Researcher: A binder at this site has to cover exposed hydrophobic side chains while accommodating the lysines and acids around them. The target is a sulfurtransferase from unclassified Enterobacteriaceae, and the binder is a nanobody, numbered sequentially rather than by an antibody scheme.

Target: MYNKKSQNFFWNKKLAEKIALKEGIILTLDHWEIIYLLRMLYKKFNTIPNVRMLILSLKKKHGNLKGNSTHIFNLFPKGPIQQASKIAGLPKSNICL

Starting nanobody: QVQLVESGGGLVQAGGSLRLSCAASGYNVDDAPAGWFRQAPGKEREGVAAMSADRGDTLYADSVKGRFTISRDKGKNTVYLQMDSLKPEDTATYYCAAVVKDSSGLYITHWGQGTQVTVSS

This is the structural model for those sequences.
């Protein structure tokens, strides 16, 4: 269960898998790499990265084969930040503020 | 080349049962996570059930938990969805999916063509 008031309170792998199933995604090791990277970046910078920052961070950590838009959109077809942050239990982006 | 072929769909009365089959070729069903998804007209495709490659751990959507069971048969290289206590809201096209690692080491999701399930009241 994800909501803004308790988004990180009970996050675990089982909850992430349930959210992913709802999003139409069967999680693989490649998905988990991005999910954990997003959680780490959020913890470090207290903000959800944009696609460019995610790609650069993925390149640095896992190389060019994985650090590119083709790879991340293949894993998260409806939007890597939108889908991956939801699965990662992170707060919604407040674009309308 | 990976192929997934669904079968077993059809028309069934509410409260009835169906067993869907997803015959796989080009990989072993034990080596890849798999799942069943469904799409009703005018709705987004939604996940119904998933099974891990390793121990075969299962996961279900809340709407089907306790009624549907995902399983696999190594000998027939087939993934199944047993659907019991069917309801009209289960009416949808059902798709089998599997995530298979390609020769480059990247995971690719493969989809079947779908099988129609219609539950009449």
């Amino acid at each position: 269960m994800y909501n803004k008031k308790s988004q990180n309170f009970f996050w675990n792998k089982k909850l992430a898998e349930k959210i992913a199933l709802k999003e139409g995604i069967i999680l693989t090791l490649d998905h988990w790499e991005i999910i954990y990277l997003l959680r780490m970046l959020y913890k470090k910078f207290n903000t959800i990265p944009n696609v460019r920052m995610l790609i650069l961070s993925l390149k640095k950590k896992h190389g060019n084969l994985k650090g590119n838009s083709t790879h991340i959109f293949n894993l998260f077809p409806k939007g890597p930040i939108q889908q991956a942050s939801k699965i990662a239990g992170l707060p919604k982006s407040n674009i309308c503020l | 080349q990976v192929q997934l072929v669904e079968s077993g769909g059809g028309l069934v009365q509410a409260g009835g049962s169906l067993r869907l089959s997803c015959a796989a070729s080009g990989y072993n069903v034990d080596d890849a996570p798999a799942g069943w998804f469904r799409q009703a007209p005018g709705k987004e495709r939604e996940g119904v059930a998933a099974m891990s490659a390793d121990r075969g751990d299962t996961l279900y959507a809340d709407s089907v938990k306790g009624r549907f069971t995902i399983s696999r048969d190594k000998g027939k290289n087939t993934v199944y969805l047993q659907m019991d206590s069917l309801k009209p809201e289960d009416t949808a096209t059902y798709y089998c999916a599997a995530v298979v690692k390609d020769s480059s080491g990247l995971y690719i999701t493969h989809w079947g063509q779908g099988t129609q399930v219609t539950v009449s009241s």

Modeller: Every structure here is computed, so every effect on binding is a prediction, not a measurement. Each trial mutates the baseline, the best nanobody so far.

Researcher: The first trial pairs p.Gly35Thr in CDR1 with p.Ser104Lys in CDR3. The old residues graze the target's Ile26 and Leu65, respectively. In which direction does this push binding?

Modeller: Downward, in the prediction, and no reliable pose emerges. Threonine may crowd a spot where glycine fits, but the mutations' effects cannot be separated.

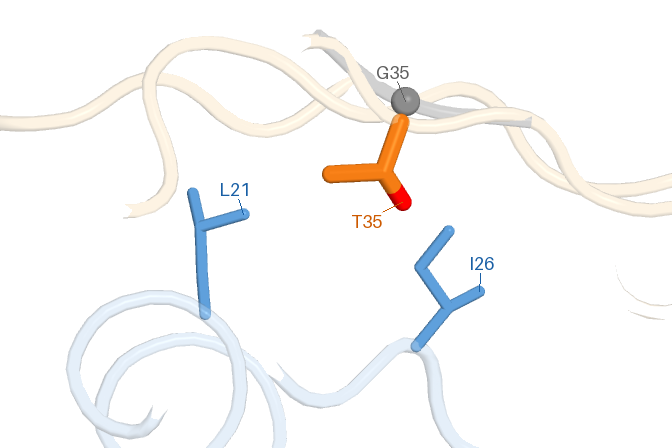
p.Gly35Thr laid onto the baseline pose near target Leu21 and Ile26, with the old residue gray, the new orange and the target's blue. Dashes in these pictures mark polar contacts in a single prediction; the discussion ignores those that don't recur across predictions.

Researcher: Take p.Leu59Tyr in CDR2 with p.Ala97Met, p.Val99Met and p.Tyr107Met in CDR3. Leu59 rests on target Glu17, Lys18 and Leu21. Ala97 brushes target Ile26, and Val99 covers Ile26 and Thr28. Tyr107 lies on target Thr28 and Asp30, its backbone hydrogen-bonding to Asn74. Would ordering this give me a better binder?

Modeller: No, a worse one is predicted, with no dependable placement. Reshaping so much of the contact surface may spoil the fit.

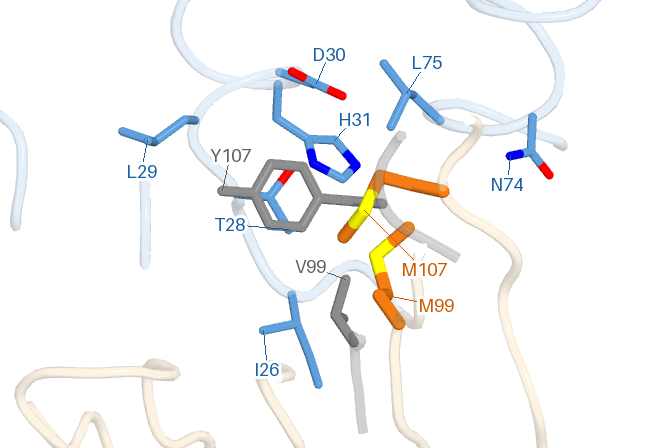
p.Tyr107Met and p.Val99Met, with target residues including Ile26, Thr28 and Asp30.

Researcher: Is p.Val99Trp alone, at that contact with target Ile26 and Thr28, tolerated without loss of affinity?

Modeller: No, predicted affinity is lost, and the pose becomes uncertain. The indole is probably too bulky for this space.

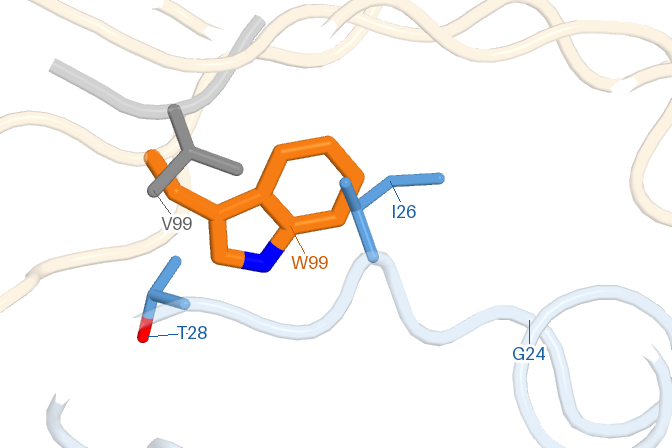
p.Val99Trp with target Gly24, Ile26 and Thr28.

Researcher: Ser104 only skims target Leu65. Describe the change in predicted affinity from p.Ser104Arg.

Modeller: It rises sharply, and this becomes the baseline. Arg104 packs against target Leu65, while the binder's Leu106 gains target Lys66 and Tyr107 makes a backbone hydrogen bond to target Asp30. No salt bridge appears for the arginine, so its long hydrocarbon stem may be what helps seat the loop.

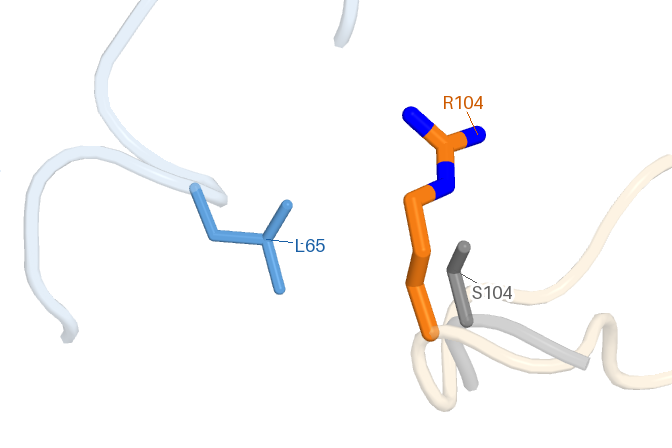
p.Ser104Arg with target Leu65.

Researcher: Leu106 in CDR3 now lies against target Leu65 and Lys66. Which way does p.Leu106Phe push binding?

Modeller: Downward, as modelled. The ring meets target His71 instead. The binder's Tyr107 loses target Leu29, and its backbone bond switches from Asp30 to Asn74. The larger, flatter side chain seems to displace the loop.

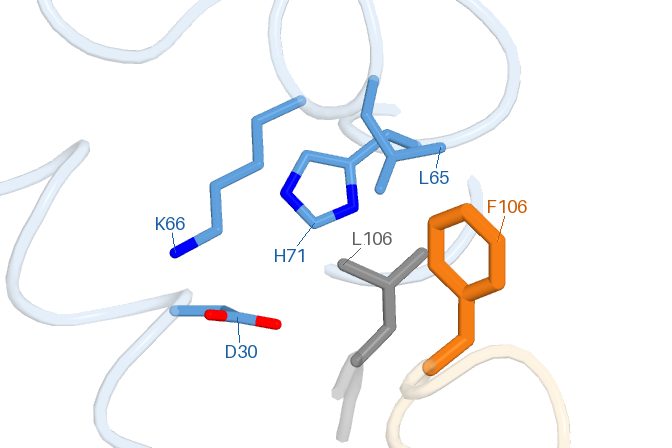
p.Leu106Phe with target Asp30, Leu65, Lys66 and His71.

Researcher: Consider p.Ala97Arg with p.Tyr107Met. Ala97 grazes target Ile26, while Tyr107 spans target Thr28, Leu29 and Asp30, with that backbone bond. Would I get a better binder?

Modeller: No, a far worse one is expected, without a credible pose. A bulky charge beside the target's isoleucine could be responsible, as could losing the aromatic ring.

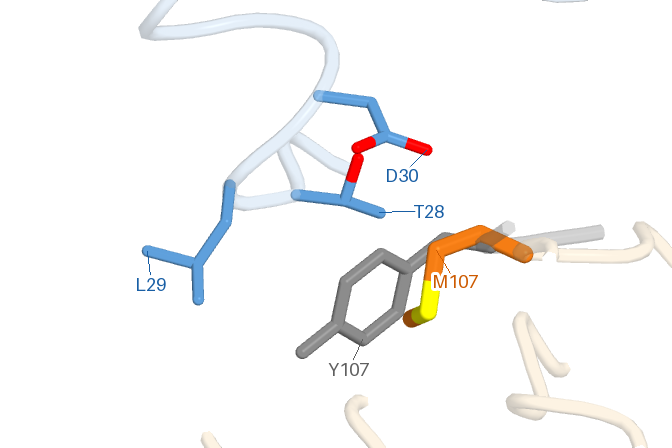
p.Tyr107Met laid onto the baseline pose by target Thr28, Leu29 and Asp30.

Researcher: Pro33 in CDR1 sits on target Ile26, and Val99 on Ile26 and Thr28. Is p.Pro33Met with p.Val99Ala tolerated?

Modeller: Yes, and predicted affinity improves greatly, so both join the baseline. Met33 covers target Ile26 and Thr28, which Ala99 only brushes. Perhaps the smaller residue makes room for flexible methionine to take over the patch, though neither mutation is isolated.

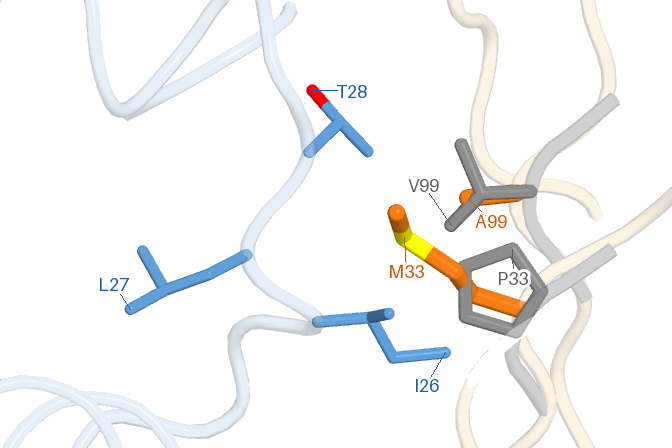
p.Pro33Met and p.Val99Ala with target Ile26, Leu27 and Thr28.

Researcher: Arg104 rests on target Leu65. What happens to predicted affinity with p.Arg104Val?

Modeller: It falls steeply. Valine scarcely reaches target Leu65, and the binder's Tyr107 stops packing against target Asp30, although Met33 gains target Leu27. Hydrophobic character without length appears insufficient here.

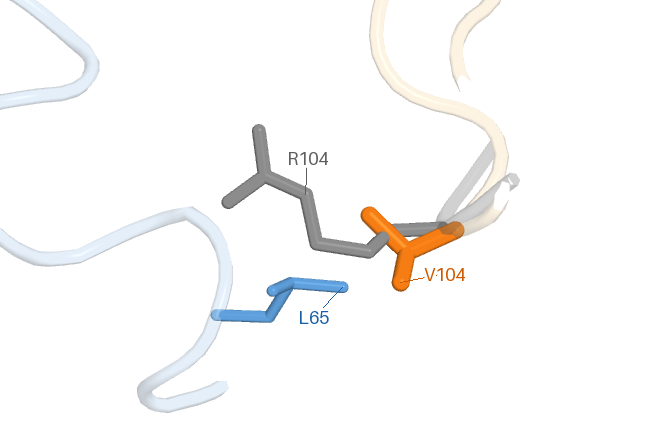
p.Arg104Val with target Leu65.

Researcher: Now p.Ala50Gly in CDR2 with p.Tyr107Asn. Ala50 skims target Leu21. Tyr107 lies on target Thr28 and Asp30, with backbone bonds to Asp30 and Asn74. In which direction does binding move?

Modeller: Far downward, by prediction. Gly50 still skims target Leu21, and Met33 adds target Leu27. Asn107 keeps target Thr28 and the Asp30 bond, but loses the Asp30 packing and the Asn74 bond. Lost ring surface is a plausible cause, though glycine could also loosen CDR2.

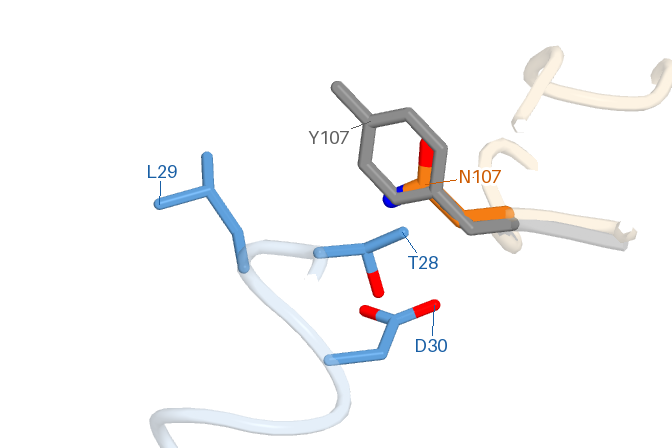
p.Tyr107Asn with target Thr28, Leu29 and Asp30.

Researcher: Gly35 grazes target Ile26, and Arg104 meets Leu65. Would ordering p.Gly35Ile with p.Arg104Gln improve on what I have?

Modeller: No, the predicted binder is much worse and has no trustworthy pose. Isoleucine may crowd the interface, and glutamine lacks arginine's reach and charge. Either could matter.

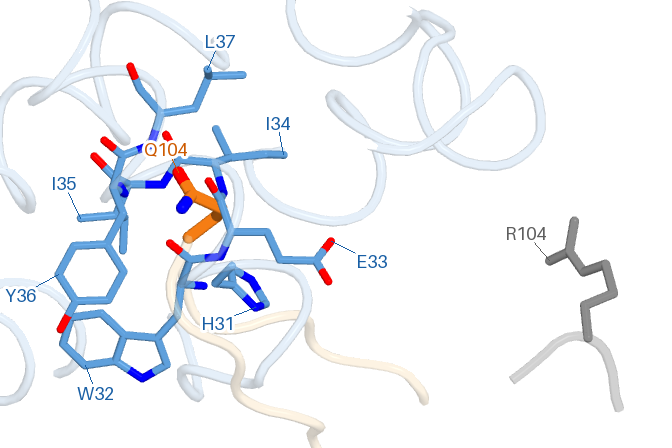
p.Arg104Gln laid onto the baseline pose, with target His31 through Leu37.

Researcher: Take p.Ala50Ile, p.Ala99Leu, p.Tyr107Arg and p.Ile108Leu. Ala50 lightly touches target Leu21, Ala99 target Ile26 and Thr28, and CDR3's Ile108 target Asn74. Tyr107 covers target Thr28 and Asp30. Are these tolerated?

Modeller: No, much predicted affinity is lost, and the placement is unresolved. Enlarging both alanines might overfill the interface, but no single mutation can be blamed.

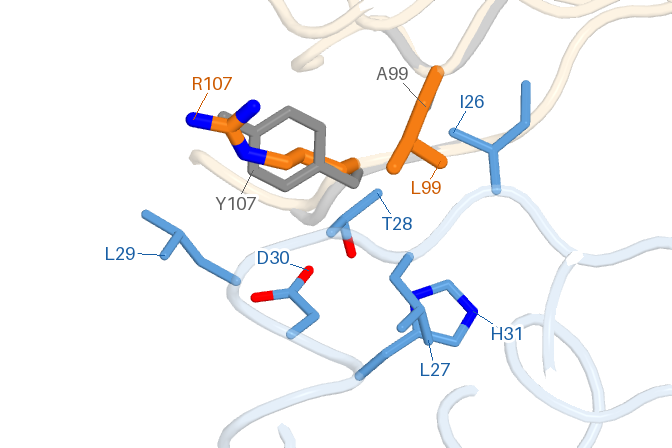
p.Tyr107Arg and p.Ala99Leu laid onto the baseline pose, with target Ile26 through His31.

Researcher: Describe the predicted effect of p.Gly35Arg, beside target Ile26, with p.Tyr107Phe, on target Thr28 and Asp30.

Modeller: Predicted affinity drops heavily, with no convincing pose. Phenylalanine keeps the ring and removes only a hydroxyl, so the large, charged replacement for glycine is the likelier culprit, though that is an inference.

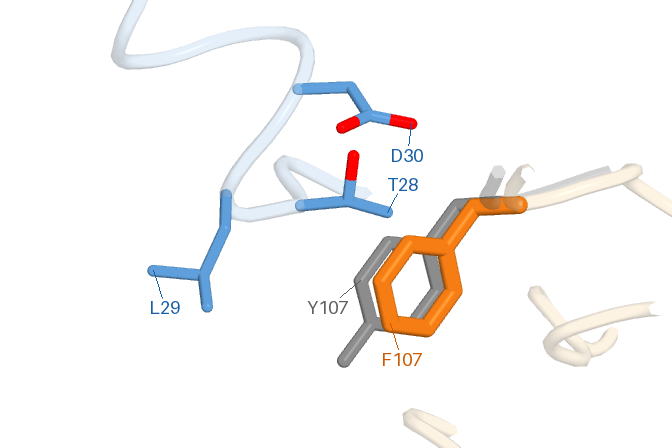
p.Tyr107Phe laid onto the baseline pose by target Thr28, Leu29 and Asp30.

Researcher: Ala97 brushes target Ile26, and Tyr107 still holds target Thr28 and Asp30. Where does p.Ala97Pro with p.Tyr107Thr push binding?

Modeller: Strongly downward, in the model, despite new contacts. Pro97 packs against target Ile26, while Thr107 adds target Leu75 and a further hydrogen bond to Asp30, losing the Asn74 bond. Elsewhere the binder's Met33 leaves target Thr28 for Glu17 and Leu27, Ala50 takes target Leu21 from Leu59, and Asp62 loses its salt bridge to target Lys18. The nanobody seems to shift into a poorer fit.

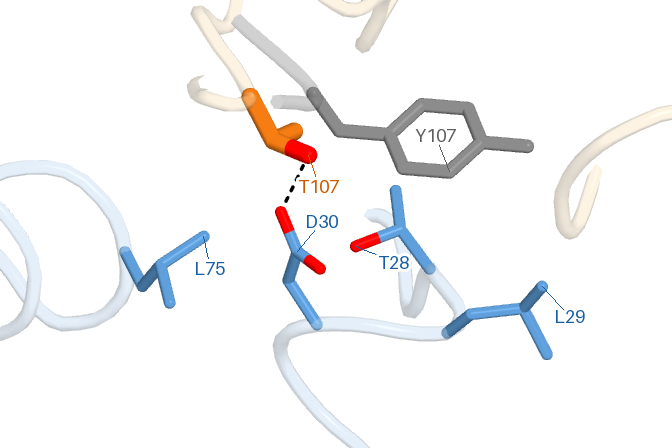
p.Tyr107Thr with target Thr28, Leu29, Asp30 and Leu75.

Researcher: Would p.Leu59Pro, p.Arg104Ser, p.Tyr107His and p.Ile108Glu make a better binder? On the target, Leu59 covers Glu17, Lys18 and Leu21, Arg104 meets Leu65, Tyr107 covers Thr28 and Asp30, and Ile108 grazes Asn74.

Modeller: No, a far worse one is predicted. Pro59 loses target Lys18, Ser104 hardly reaches Leu65, and Glu108 has no lasting partner. His107 gains a hydrogen bond to target Asp30 but stops packing on it. The binder's Asp57 also nears the like-charged target Glu17. Thinner packing probably outweighs the added bond.

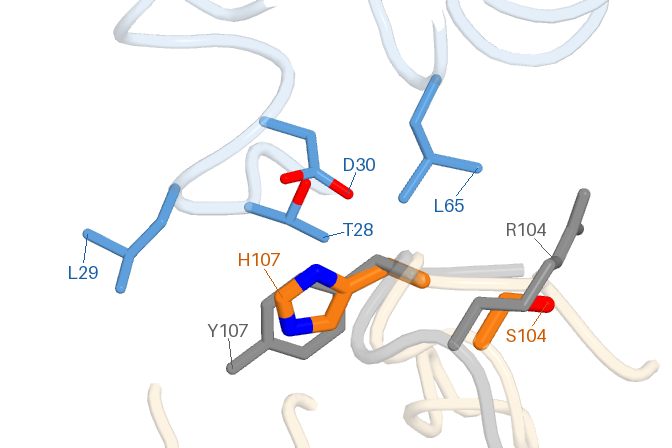
p.Tyr107His and p.Arg104Ser with target Thr28, Leu29, Asp30 and Leu65.

Researcher: Ala97 makes only glancing contact with target Ile26. Is p.Ala97Tyr tolerated on its own?

Modeller: No, the predicted loss is large. Tyr97 and the binder's Ala50 both pack against target Ile26, and Met33 gains target Leu27. These added contacts don't explain the loss, though the ring may strain its surroundings.

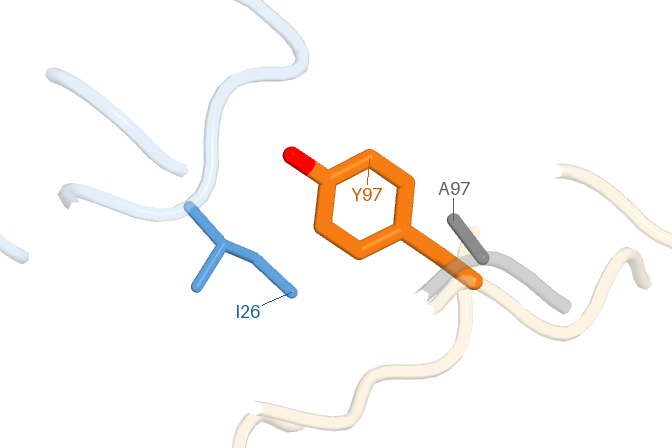
p.Ala97Tyr with target Ile26.

Researcher: Describe the predicted change from p.Met33Lys, p.Leu59Ile, p.Leu106Ile and p.Tyr107Arg. On the target, Met33 covers Ile26 and Thr28, Leu59 covers Glu17, Lys18 and Leu21, Leu106 meets Leu65 and Lys66, and Tyr107 meets Thr28 and Asp30.

Modeller: Predicted affinity falls a long way. Lys33 forms a salt bridge with target Glu17 and a hydrogen bond to Leu27's backbone, but leaves Thr28. Ile59 keeps its partners. Ile106 merely grazes target Asp30, and Arg107 retains only target Thr28. The new polar bonds apparently cannot offset CDR3's lost contacts.

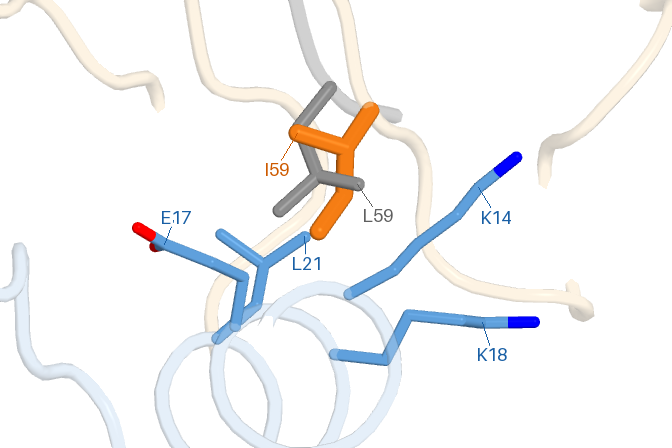
p.Leu59Ile with target Lys14, Glu17, Lys18 and Leu21.

Researcher: Ala98 in CDR3 skims target Ile26. In which direction does p.Ala98Met push binding?

Modeller: Nowhere; predicted binding stays about level, and the baseline keeps alanine. Met98 also just skims target Ile26, suggesting that its extra length points away from the interface.

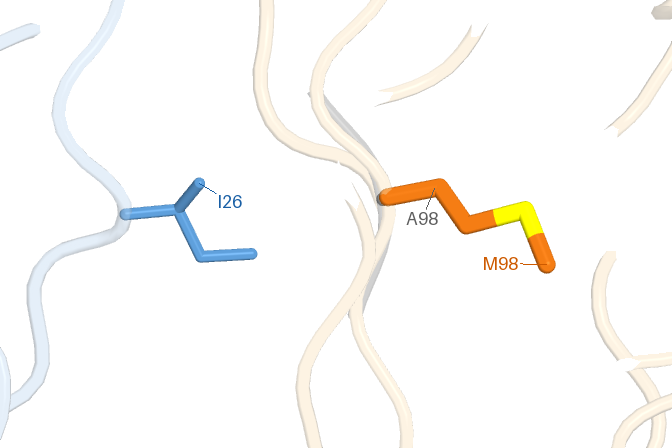
p.Ala98Met with target Ile26.

Researcher: Consider p.Ser52Thr, p.Ala53Lys, p.Arg55Met and p.Tyr107Trp. The three CDR2 residues have no persistent target contact. Tyr107 covers target Thr28 and Asp30, with backbone bonds to Asp30 and Asn74. Would ordering this give me a better binder?

Modeller: Yes, a better one is predicted, and all four carry forward. The new CDR2 residues find no steady partner either. Trp107 keeps the packing and the bond to target Asp30, though not the one to Asn74. Its broader ring may cover the surface better, but the contacts don't establish that, and the CDR2 mutations could help indirectly.

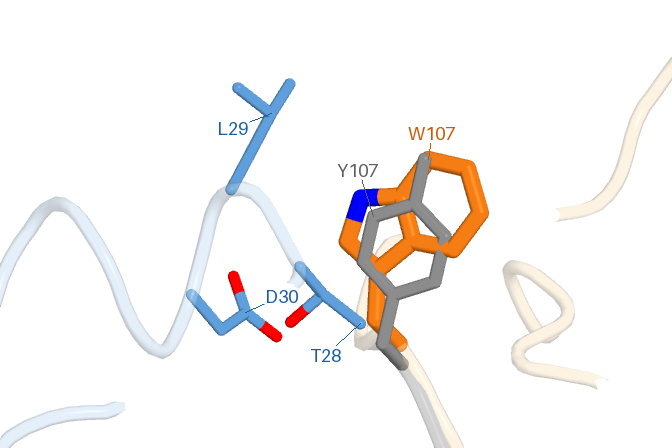
p.Tyr107Trp with target Thr28, Leu29 and Asp30.

Researcher: Which design is best overall?

Modeller: That one, with a confidently modelled interface and predicted binding far better than at the start. It carries p.Pro33Met, p.Ser52Thr, p.Ala53Lys, p.Arg55Met, p.Val99Ala, p.Ser104Arg and p.Tyr107Trp.

Final nanobody: QVQLVESGGGLVQAGGSLRLSCAASGYNVDDAMAGWFRQAPGKEREGVAAMTKDMGDTLYADSVKGRFTISRDKGKNTVYLQMDSLKPEDTATYYCAAAVKDSRGLWITHWGQGTQVTVSS

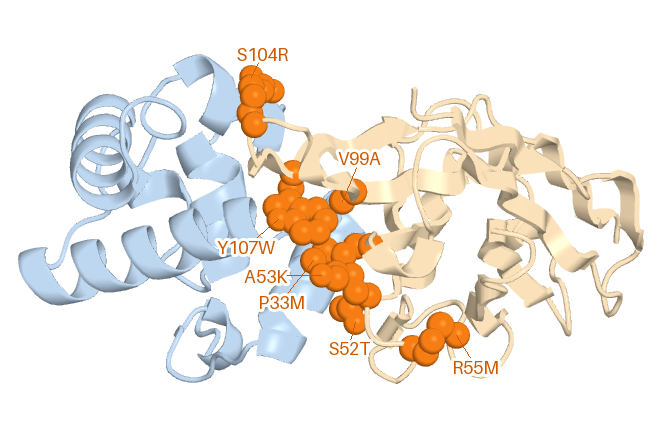
The final complex, with the target pale blue, the binder pale orange and side chains that differ from the start as orange spheres.

Researcher: What does this target want from a binder?

Modeller: The predictions favor hydrophobic cover for target Ile26, from the binder's Met33 and framework Phe37, with small residues nearby at 35, 97 and 99. In CDR3 they favor long Arg104 and aliphatic Leu106 against target Leu65, and a large aromatic at 107 over target Thr28 and Asp30.

They also retain the binder's Leu59 on the target helix bearing Glu17, Lys18 and Leu21, and Gly47's backbone bond to that leucine. The binder's acids Glu44, Asp57 and Asp62 pair with target Lys78, Lys14 and Lys18, respectively, although Asp57 also sits near target Glu17.

They disfavor bulk at binder positions 97 and 99, a short side chain at 104 and phenylalanine at 106. Enlarging Gly35 or giving 107 a smaller or non-aromatic residue also looks unfavorable, though those changes appear only in combinations. Extra polar bonds that come at the expense of packing bring no predicted gain.